# Fitting a minibinder to a C1q domain protein

A tyrosine, ringed by binder side chains, anchored a patch of loops on the target, a C1q domain-containing protein from Dreissena polymorpha. The binder was a 93-residue helical miniprotein. Nothing was assayed: every structure and every effect on binding came from a model.

Target sequence: MKLQYRFYVTGHLVAFNAHGFYELSNNVNAFPTVIINEGNAYNPSTGHFTAPVNGIYYFTAQICCYLGYAVYFNLEKGSANMSVRARLTATLQLEHTYQSCTSASCSVKLTRNEHVWVLFESQYNTSLIFENCQNALILFTGTLIQEL

Starting binder: SYEEWRLRRFRRTLRALRESLERFLRDEEVWRDEEKVRRLGDSIRDIRNGGNIRDKYRRFRGDPEVRRLMREFNEIADEAERRVERELRRFRR

Modelled complex:
Amino acid sequence: MKLQYRFYVTGHLVAFNAHGFYELSNNVNAFPTVIINEGNAYNPSTGHFTAPVNGIYYFTAQICCYLGYAVYFNLEKGSANMSVRARLTATLQLEHTYQSCTSASCSVKLTRNEHVWVLFESQYNTSLIFENCQNALILFTGTLIQEL
Amino acid sequence: SYEEWRLRRFRRTLRALRESLERFLRDEEVWRDEEKVRRLGDSIRDIRNGGNIRDKYRRFRGDPEVRRLMREFNEIADEAERRVERELRRFRR
């Protein structure tokens, strides 16, 4: 029996860090600049993370905005085509007199093939969201904490 | 295309920045609060001196609408900065 072989199959390293602002027509932010993508679970073309295994995962997202606009975004989970959706967490930052960033984080149990994405609320204007590509101000990260 | 999206995005940002500054100029509660006046002045200066808007302008300044919108932003930003200076002097007496 090859216990080490089964170890390699079940012991997944899953982590990603992606940066940048690119709002898709479905209001998902694509975060096109991928810094790490261990396990290849993040797709920058869709902005979706896809759970490769059942497990407990941890996600963080941050969005930054110029003065005078409120920022409201969601972390959601659901199906690949987004026909099934559930809000995991959200953050709202009110209008301010200086540039500001807001973030949201959550731990969540996912089943294999569930997706996670960052979605802007459609009634909030994203015209003042900004990215400085060298400073990593706009980001989406996720890590498998524990395979189940 | 992604480049066309970036150009339209930058136009929207310049319009929104002007609208934001116009709104602040009309909001007299902001001008009665010394901390808010300082933060507004710092914000405008940081936007104008920072690389984000400057690099995008350098990239898209071939577009006539971008040139017009940038001029309009600079005009309202100049007006806002002048008022910030006036109000900060008044706070010092």

That tyrosine, target Y66, met binder T13, L17, I47, N52 and I53. All mutations below were in the binder, and the starting design served as the first lead.

## 1. K36T, D46M and I53Q

In helix 3, K36 grazed target T97 and D46 hydrogen-bonded to target Y98; in helix 4, I53 packed against target Y66. The predicted result was a loss. T36 engaged target T97 and M46 reached target Q99, but Q53 found no steady partner. Giving up a hydrogen bond and a hydrophobic contact may have outweighed the additions.

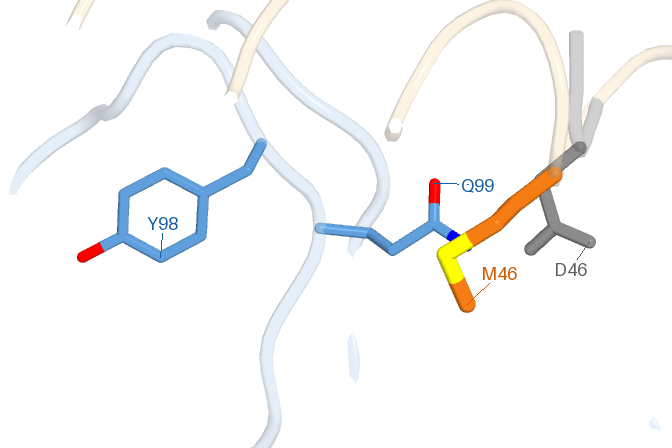
D46M beside target Y98 and Q99, with the old side chain gray, the new one orange and target residues blue. Each close-up shows one of several predicted models, with close polar atoms joined by dashes; only those that persist from model to model count as bonds in the text.

## 2. F24Y

F24, in helix 1, lay against target L67, G68 and T97. With tyrosine in place, predicted binding stayed about level. The ring kept its packing and added hydrogen bonds to target E95 and the H96 backbone, which perhaps only repaid the cost of displacing water. The mutation was not retained.

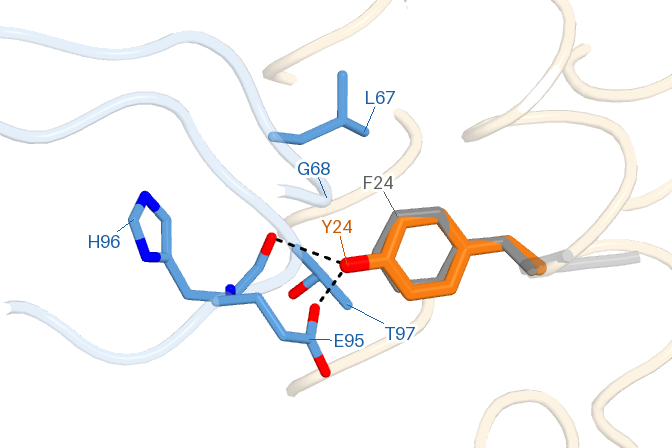
F24Y among target L67, G68, E95, H96 and T97.

## 3. S20L and L40Q

S20 hydrogen-bonded to the backbone of target L67, while L40 brushed target L67 and T97. This candidate was predicted to bind far more weakly than the current lead. It could not be placed reliably on the target. Leucine cannot supply serine's side-chain hydrogen bond and may have crowded the loop, although L40Q could also have contributed.

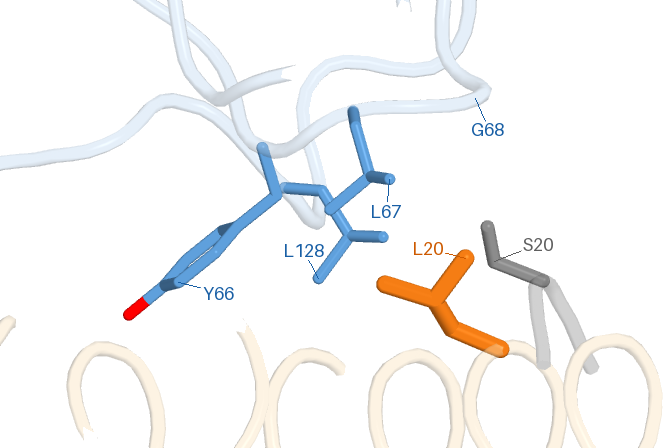
S20L near target Y66, L67, G68 and L128.

## 4. L17Y, R23K and D46P

L17 packed against target Y66 and L128, R23 hydrogen-bonded to the target G68 backbone, and D46 to target Y98. The computed verdict was a large loss. No dependable binding arrangement emerged. A bulkier ring, a shorter basic side chain and a proline within helix 3 were all plausible causes.

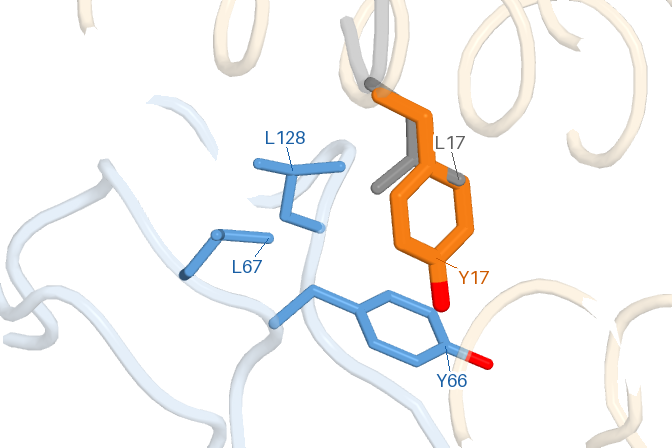
L17Y laid onto the earlier design's pose, beside target Y66, L67 and L128.

## 5. Y2W

Y2, at the start of helix 1, rested on target Y22. With tryptophan there, modelled binding fell. W2 still touched the same residue, so the contacts did not explain the decline.

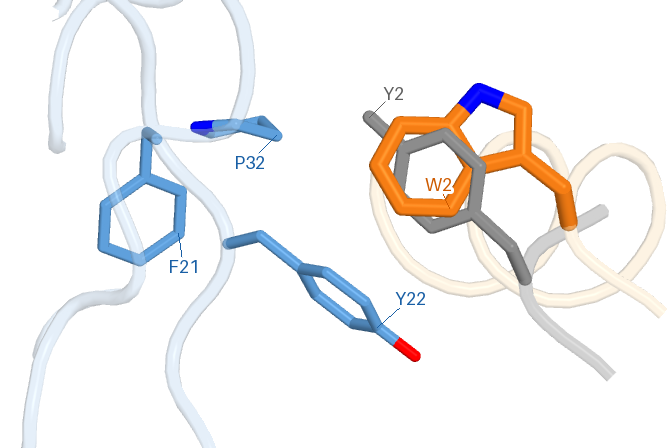
Y2W near target F21, Y22 and P32.

## 6. R9Q, F24Y and R39K

R9 packed on target F21 and S127 and hydrogen-bonded to the backbone of target T126, S127 and I129. F24 lay on target L67, G68 and T97, and R39 skimmed target T97 and Y98. This candidate was predicted to bind more strongly and became the current lead.

Q9 kept the F21 and T126 contacts, Y24 hydrogen-bonded to the target G68 and H96 backbone, and K39 stayed peripheral. Binder Y2 also reached target P32. Neutral glutamine may have been easier to bury than arginine, but F24Y had done little alone and no single mutation could be credited.

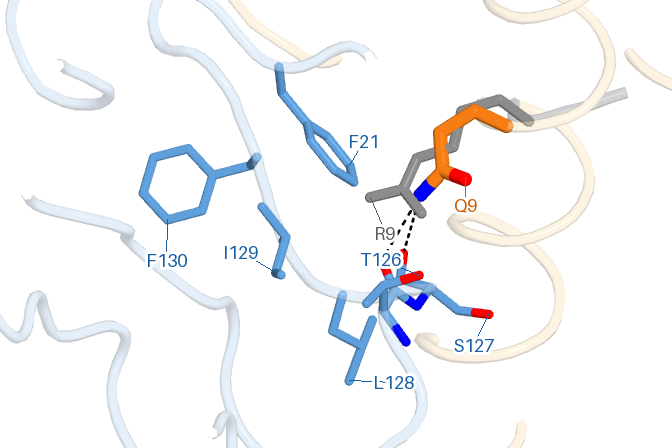
R9Q beside target F21 and the stretch from T126 to F130.

## 7. S1I, K39N and D42Q

S1 grazed target Y22, K39 lightly met target T97 and Y98, and D42 leaned on target Y98. The prediction was a loss. I1 had no stable partner, while N39 packed on target T97 and Q42 on target Y98. These modest shifts offered no clear cause.

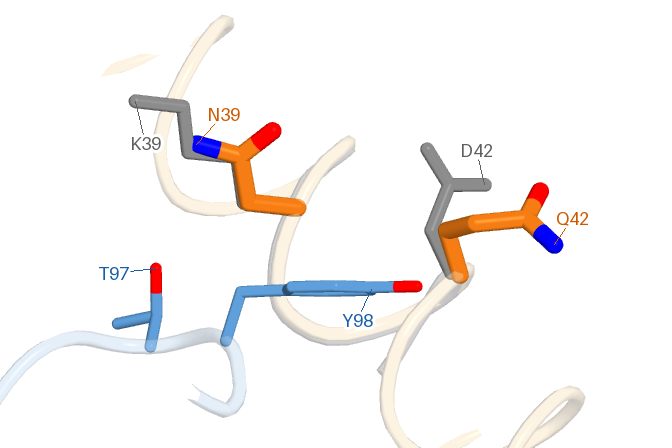
K39N and D42Q beside target T97 and Y98.

## 8. S43A

S43, in helix 3, packed against target Y98 and hydrogen-bonded to target Q99. With alanine in place, predicted binding fell sharply. A43 kept the packing but lost the hydrogen bond, and new contacts appeared elsewhere, including a salt bridge from binder K56 to target E131. The missing hydroxyl may have mattered in this particular background.

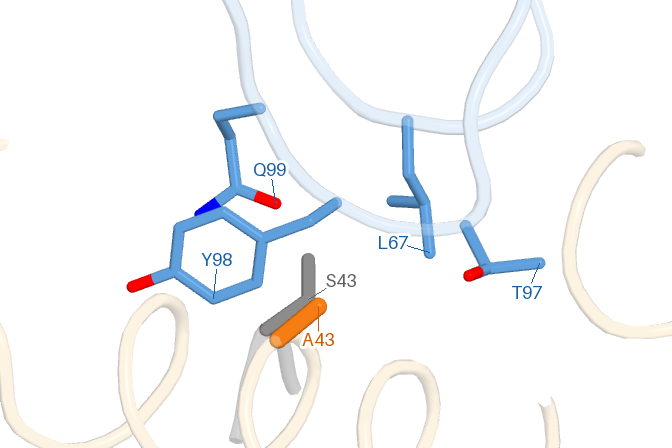
S43A among target L67, T97, Y98 and Q99.

## 9. G51P

G51, in helix 4, had no steady target contact. This candidate was expected to bind about as strongly as the current lead. P51 touched target C133, apparently too marginal a contact to help, and the mutation was set aside.

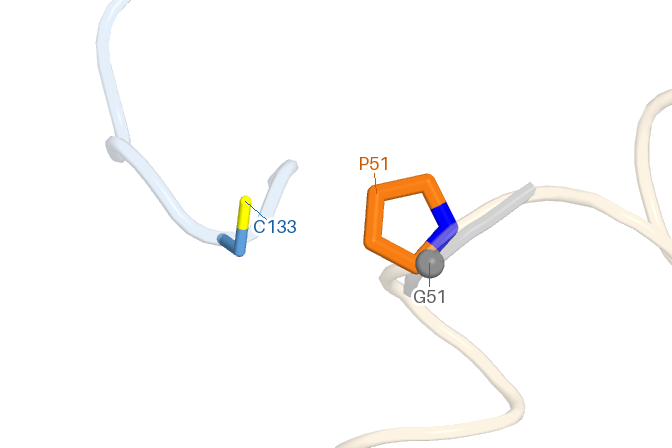
G51P beside target C133.

## 10. K39E and N52D

K39 lay loosely by target T97 and Y98. N52 hydrogen-bonded to target Y66 and the E131 backbone and packed on target N132. The computed result was a gain, and both mutations entered the current lead.

E39 packed against target T97 and Y98 and hydrogen-bonded to T97. D52 kept the bond to target Y66 and packed on target F130, while binder E19 gained a bond to target Y69. Carboxylates accept hydrogen bonds well from hydroxyl groups, which may have favored either mutation.

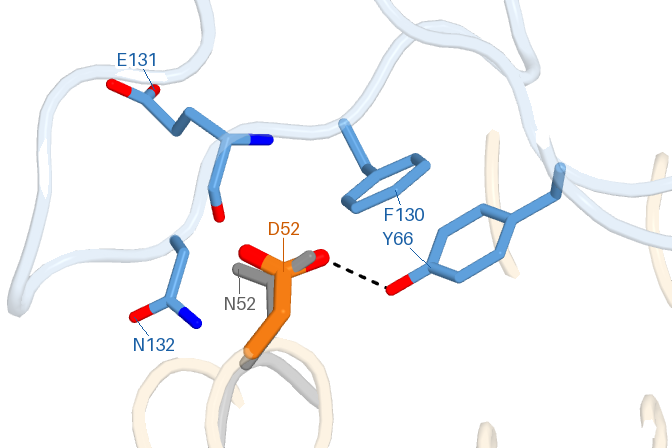
N52D among target Y66, F130, E131 and N132.

## 11. L17E, Y24T and D52L

L17 contacted target Y66 and L128, Y24 covered target L67, G68 and T97, and D52 hydrogen-bonded to target Y66. With all three replaced, modelled binding dropped steeply. The complex had no credible arrangement. Charge in a hydrophobic patch, a missing ring and a lost hydrogen-bond acceptor could each have contributed.

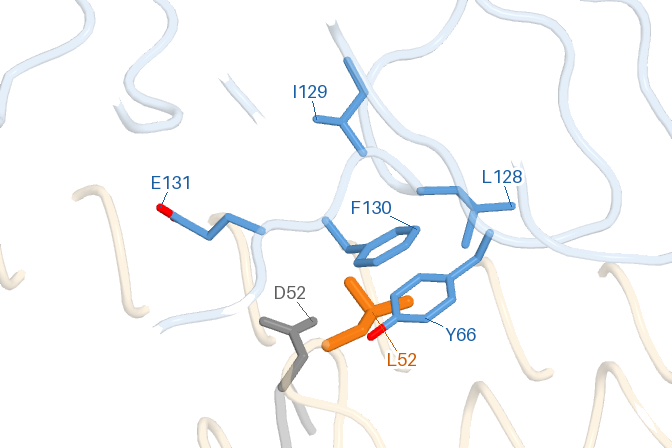
D52L laid onto the earlier design's pose, near target Y66 and L128 to E131.

## 12. L17Y

L17, still packed on target Y66 and L128, was now mutated alone. This candidate was predicted to bind far more weakly. Again the binder could not be positioned with confidence. Tyrosine was probably too bulky or polar for this space, and it may have sufficed to undo candidate 4.

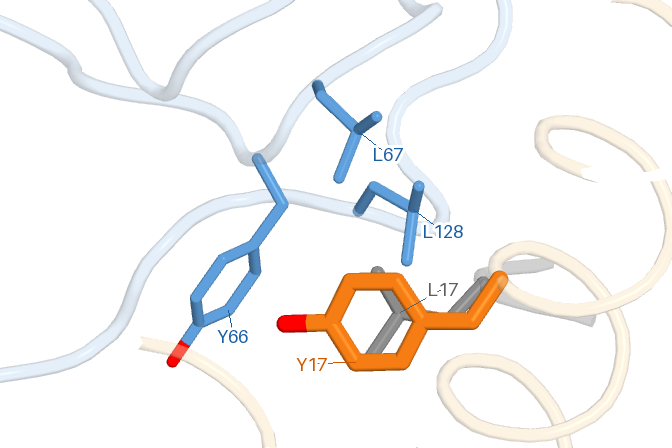
L17Y beside target Y66, L67 and L128.

## 13. S43A

In the current lead, S43 still touched target Y98 and hydrogen-bonded to target Q99. This time the prediction was essentially no change, and serine stayed. A43 lost the Q99 bond, and binder S20 lost its bond to the target L67 backbone. The contrast with candidate 8 suggested that E39 or D52, acquired since, made the hydroxyl less necessary.

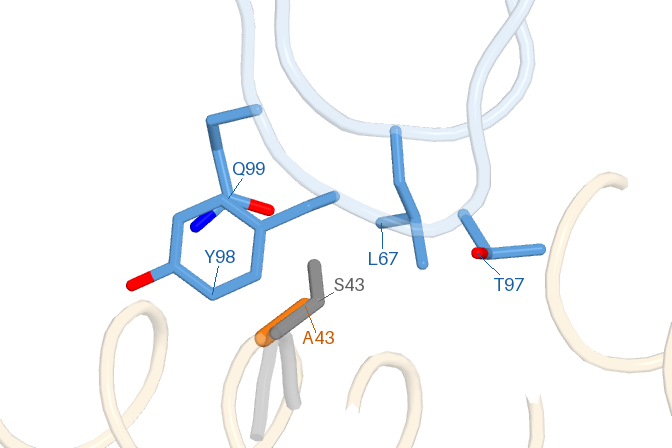
S43A near target L67, T97, Y98 and Q99.

## 14. L17K and S20N

L17 sat against target Y66 and L128, one helical turn from S20 and its bond to the target L67 backbone. With both mutations in place, predicted binding fell heavily. No trustworthy complex formed in the model. Lysine likely suited the hydrophobic patch poorly, though the larger asparagine might also have interfered.

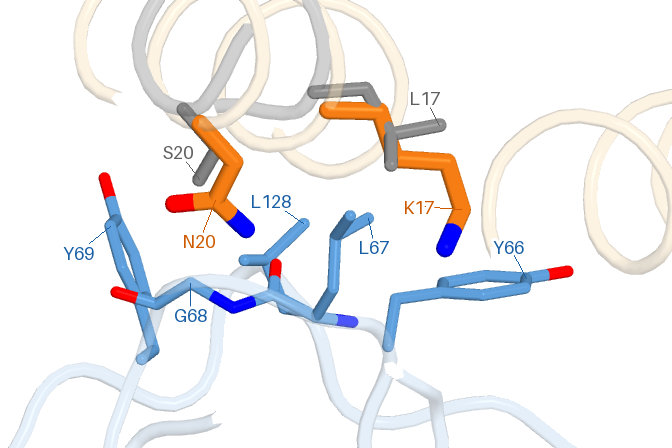
L17K and S20N laid onto the earlier design's pose, near target Y66 to Y69 and L128.

## 15. Y2S, T13V and E39Y

Y2 packed on target Y22 and P32. T13 touched target Y66 and hydrogen-bonded to the S127 backbone, and E39 bonded to target T97. This candidate was expected to bind much more weakly. S2 only grazed target Y22, V13 and Y39 packed without the former hydrogen bonds, and binder Q9 lost its bond to target T126. New contacts, including Y39 with target H96, apparently did not compensate.

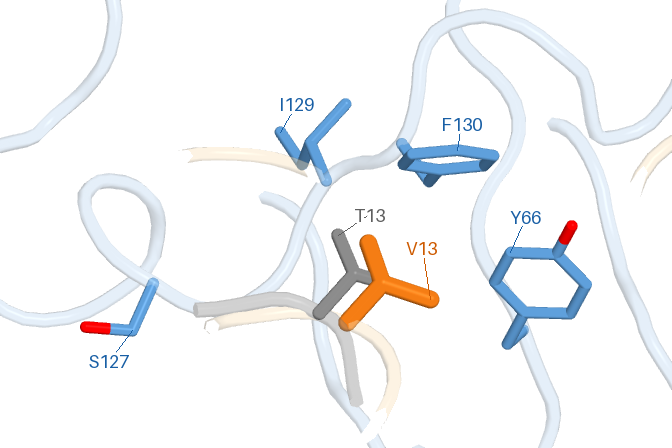
T13V among target Y66, S127, I129 and F130.

## 16. K56R

K56, in helix 4, only brushed target E131. The predicted result was a gain, and the mutation was kept. R56 packed against that glutamate, so arginine's longer reach and broad charged group probably suited the acidic edge of the site.

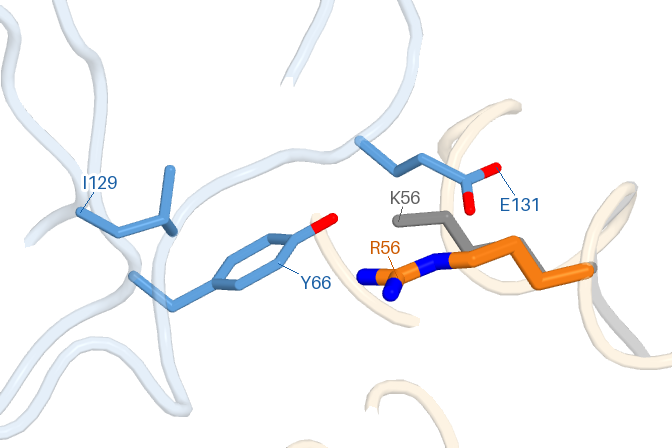
K56R near target Y66, I129 and E131.

## The final design

Candidate 16 was the best overall, carrying R9Q, F24Y, R39E, N52D and K56R relative to the start. It was predicted to bind far better than the starting design, with a confidently modelled interface.

Final binder: SYEEWRLRQFRRTLRALRESLERYLRDEEVWRDEEKVRELGDSIRDIRNGGDIRDRYRRFRGDPEVRRLMREFNEIADEAERRVERELRRFRR

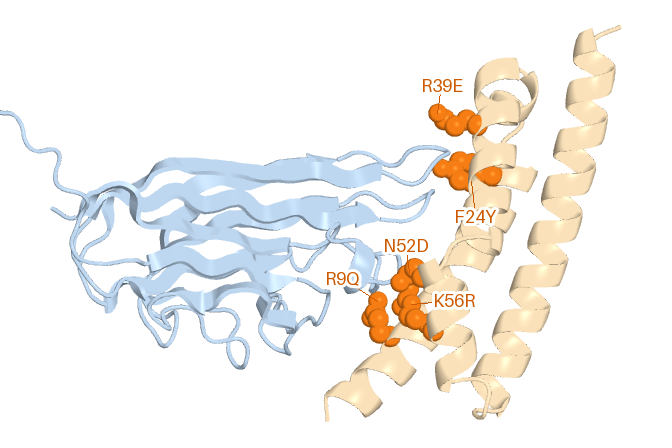
The final complex, with the target pale blue, the binder pale orange and side chains that differ from the start as orange spheres.

## What this target wanted from a binder

The predictions favored hydrophobic packing around target Y66, edged with hydrogen bonds. Binder L17 had the clearest support, with I47 and I53 also packing there and T13 and D52 supplying polar contacts. Along helix 1, the best design used tyrosine at 2, W5 and Q9 against target F21, and S20, R23 and Y24 against the target L67–G68 backbone. Helix 3 offered E39, S43 and D46 to target T97–Q99, with the value of S43 depending on background. Arginine at 56 suited target E131.

The predictions argued against tyrosine at 17 and tryptophan at 2. On evidence from combined mutations only, they also discouraged charge at 17, larger residues at 20, proline at 46, and trading the hydrogen-bonding groups at 13, 39 and 52 for packing alone.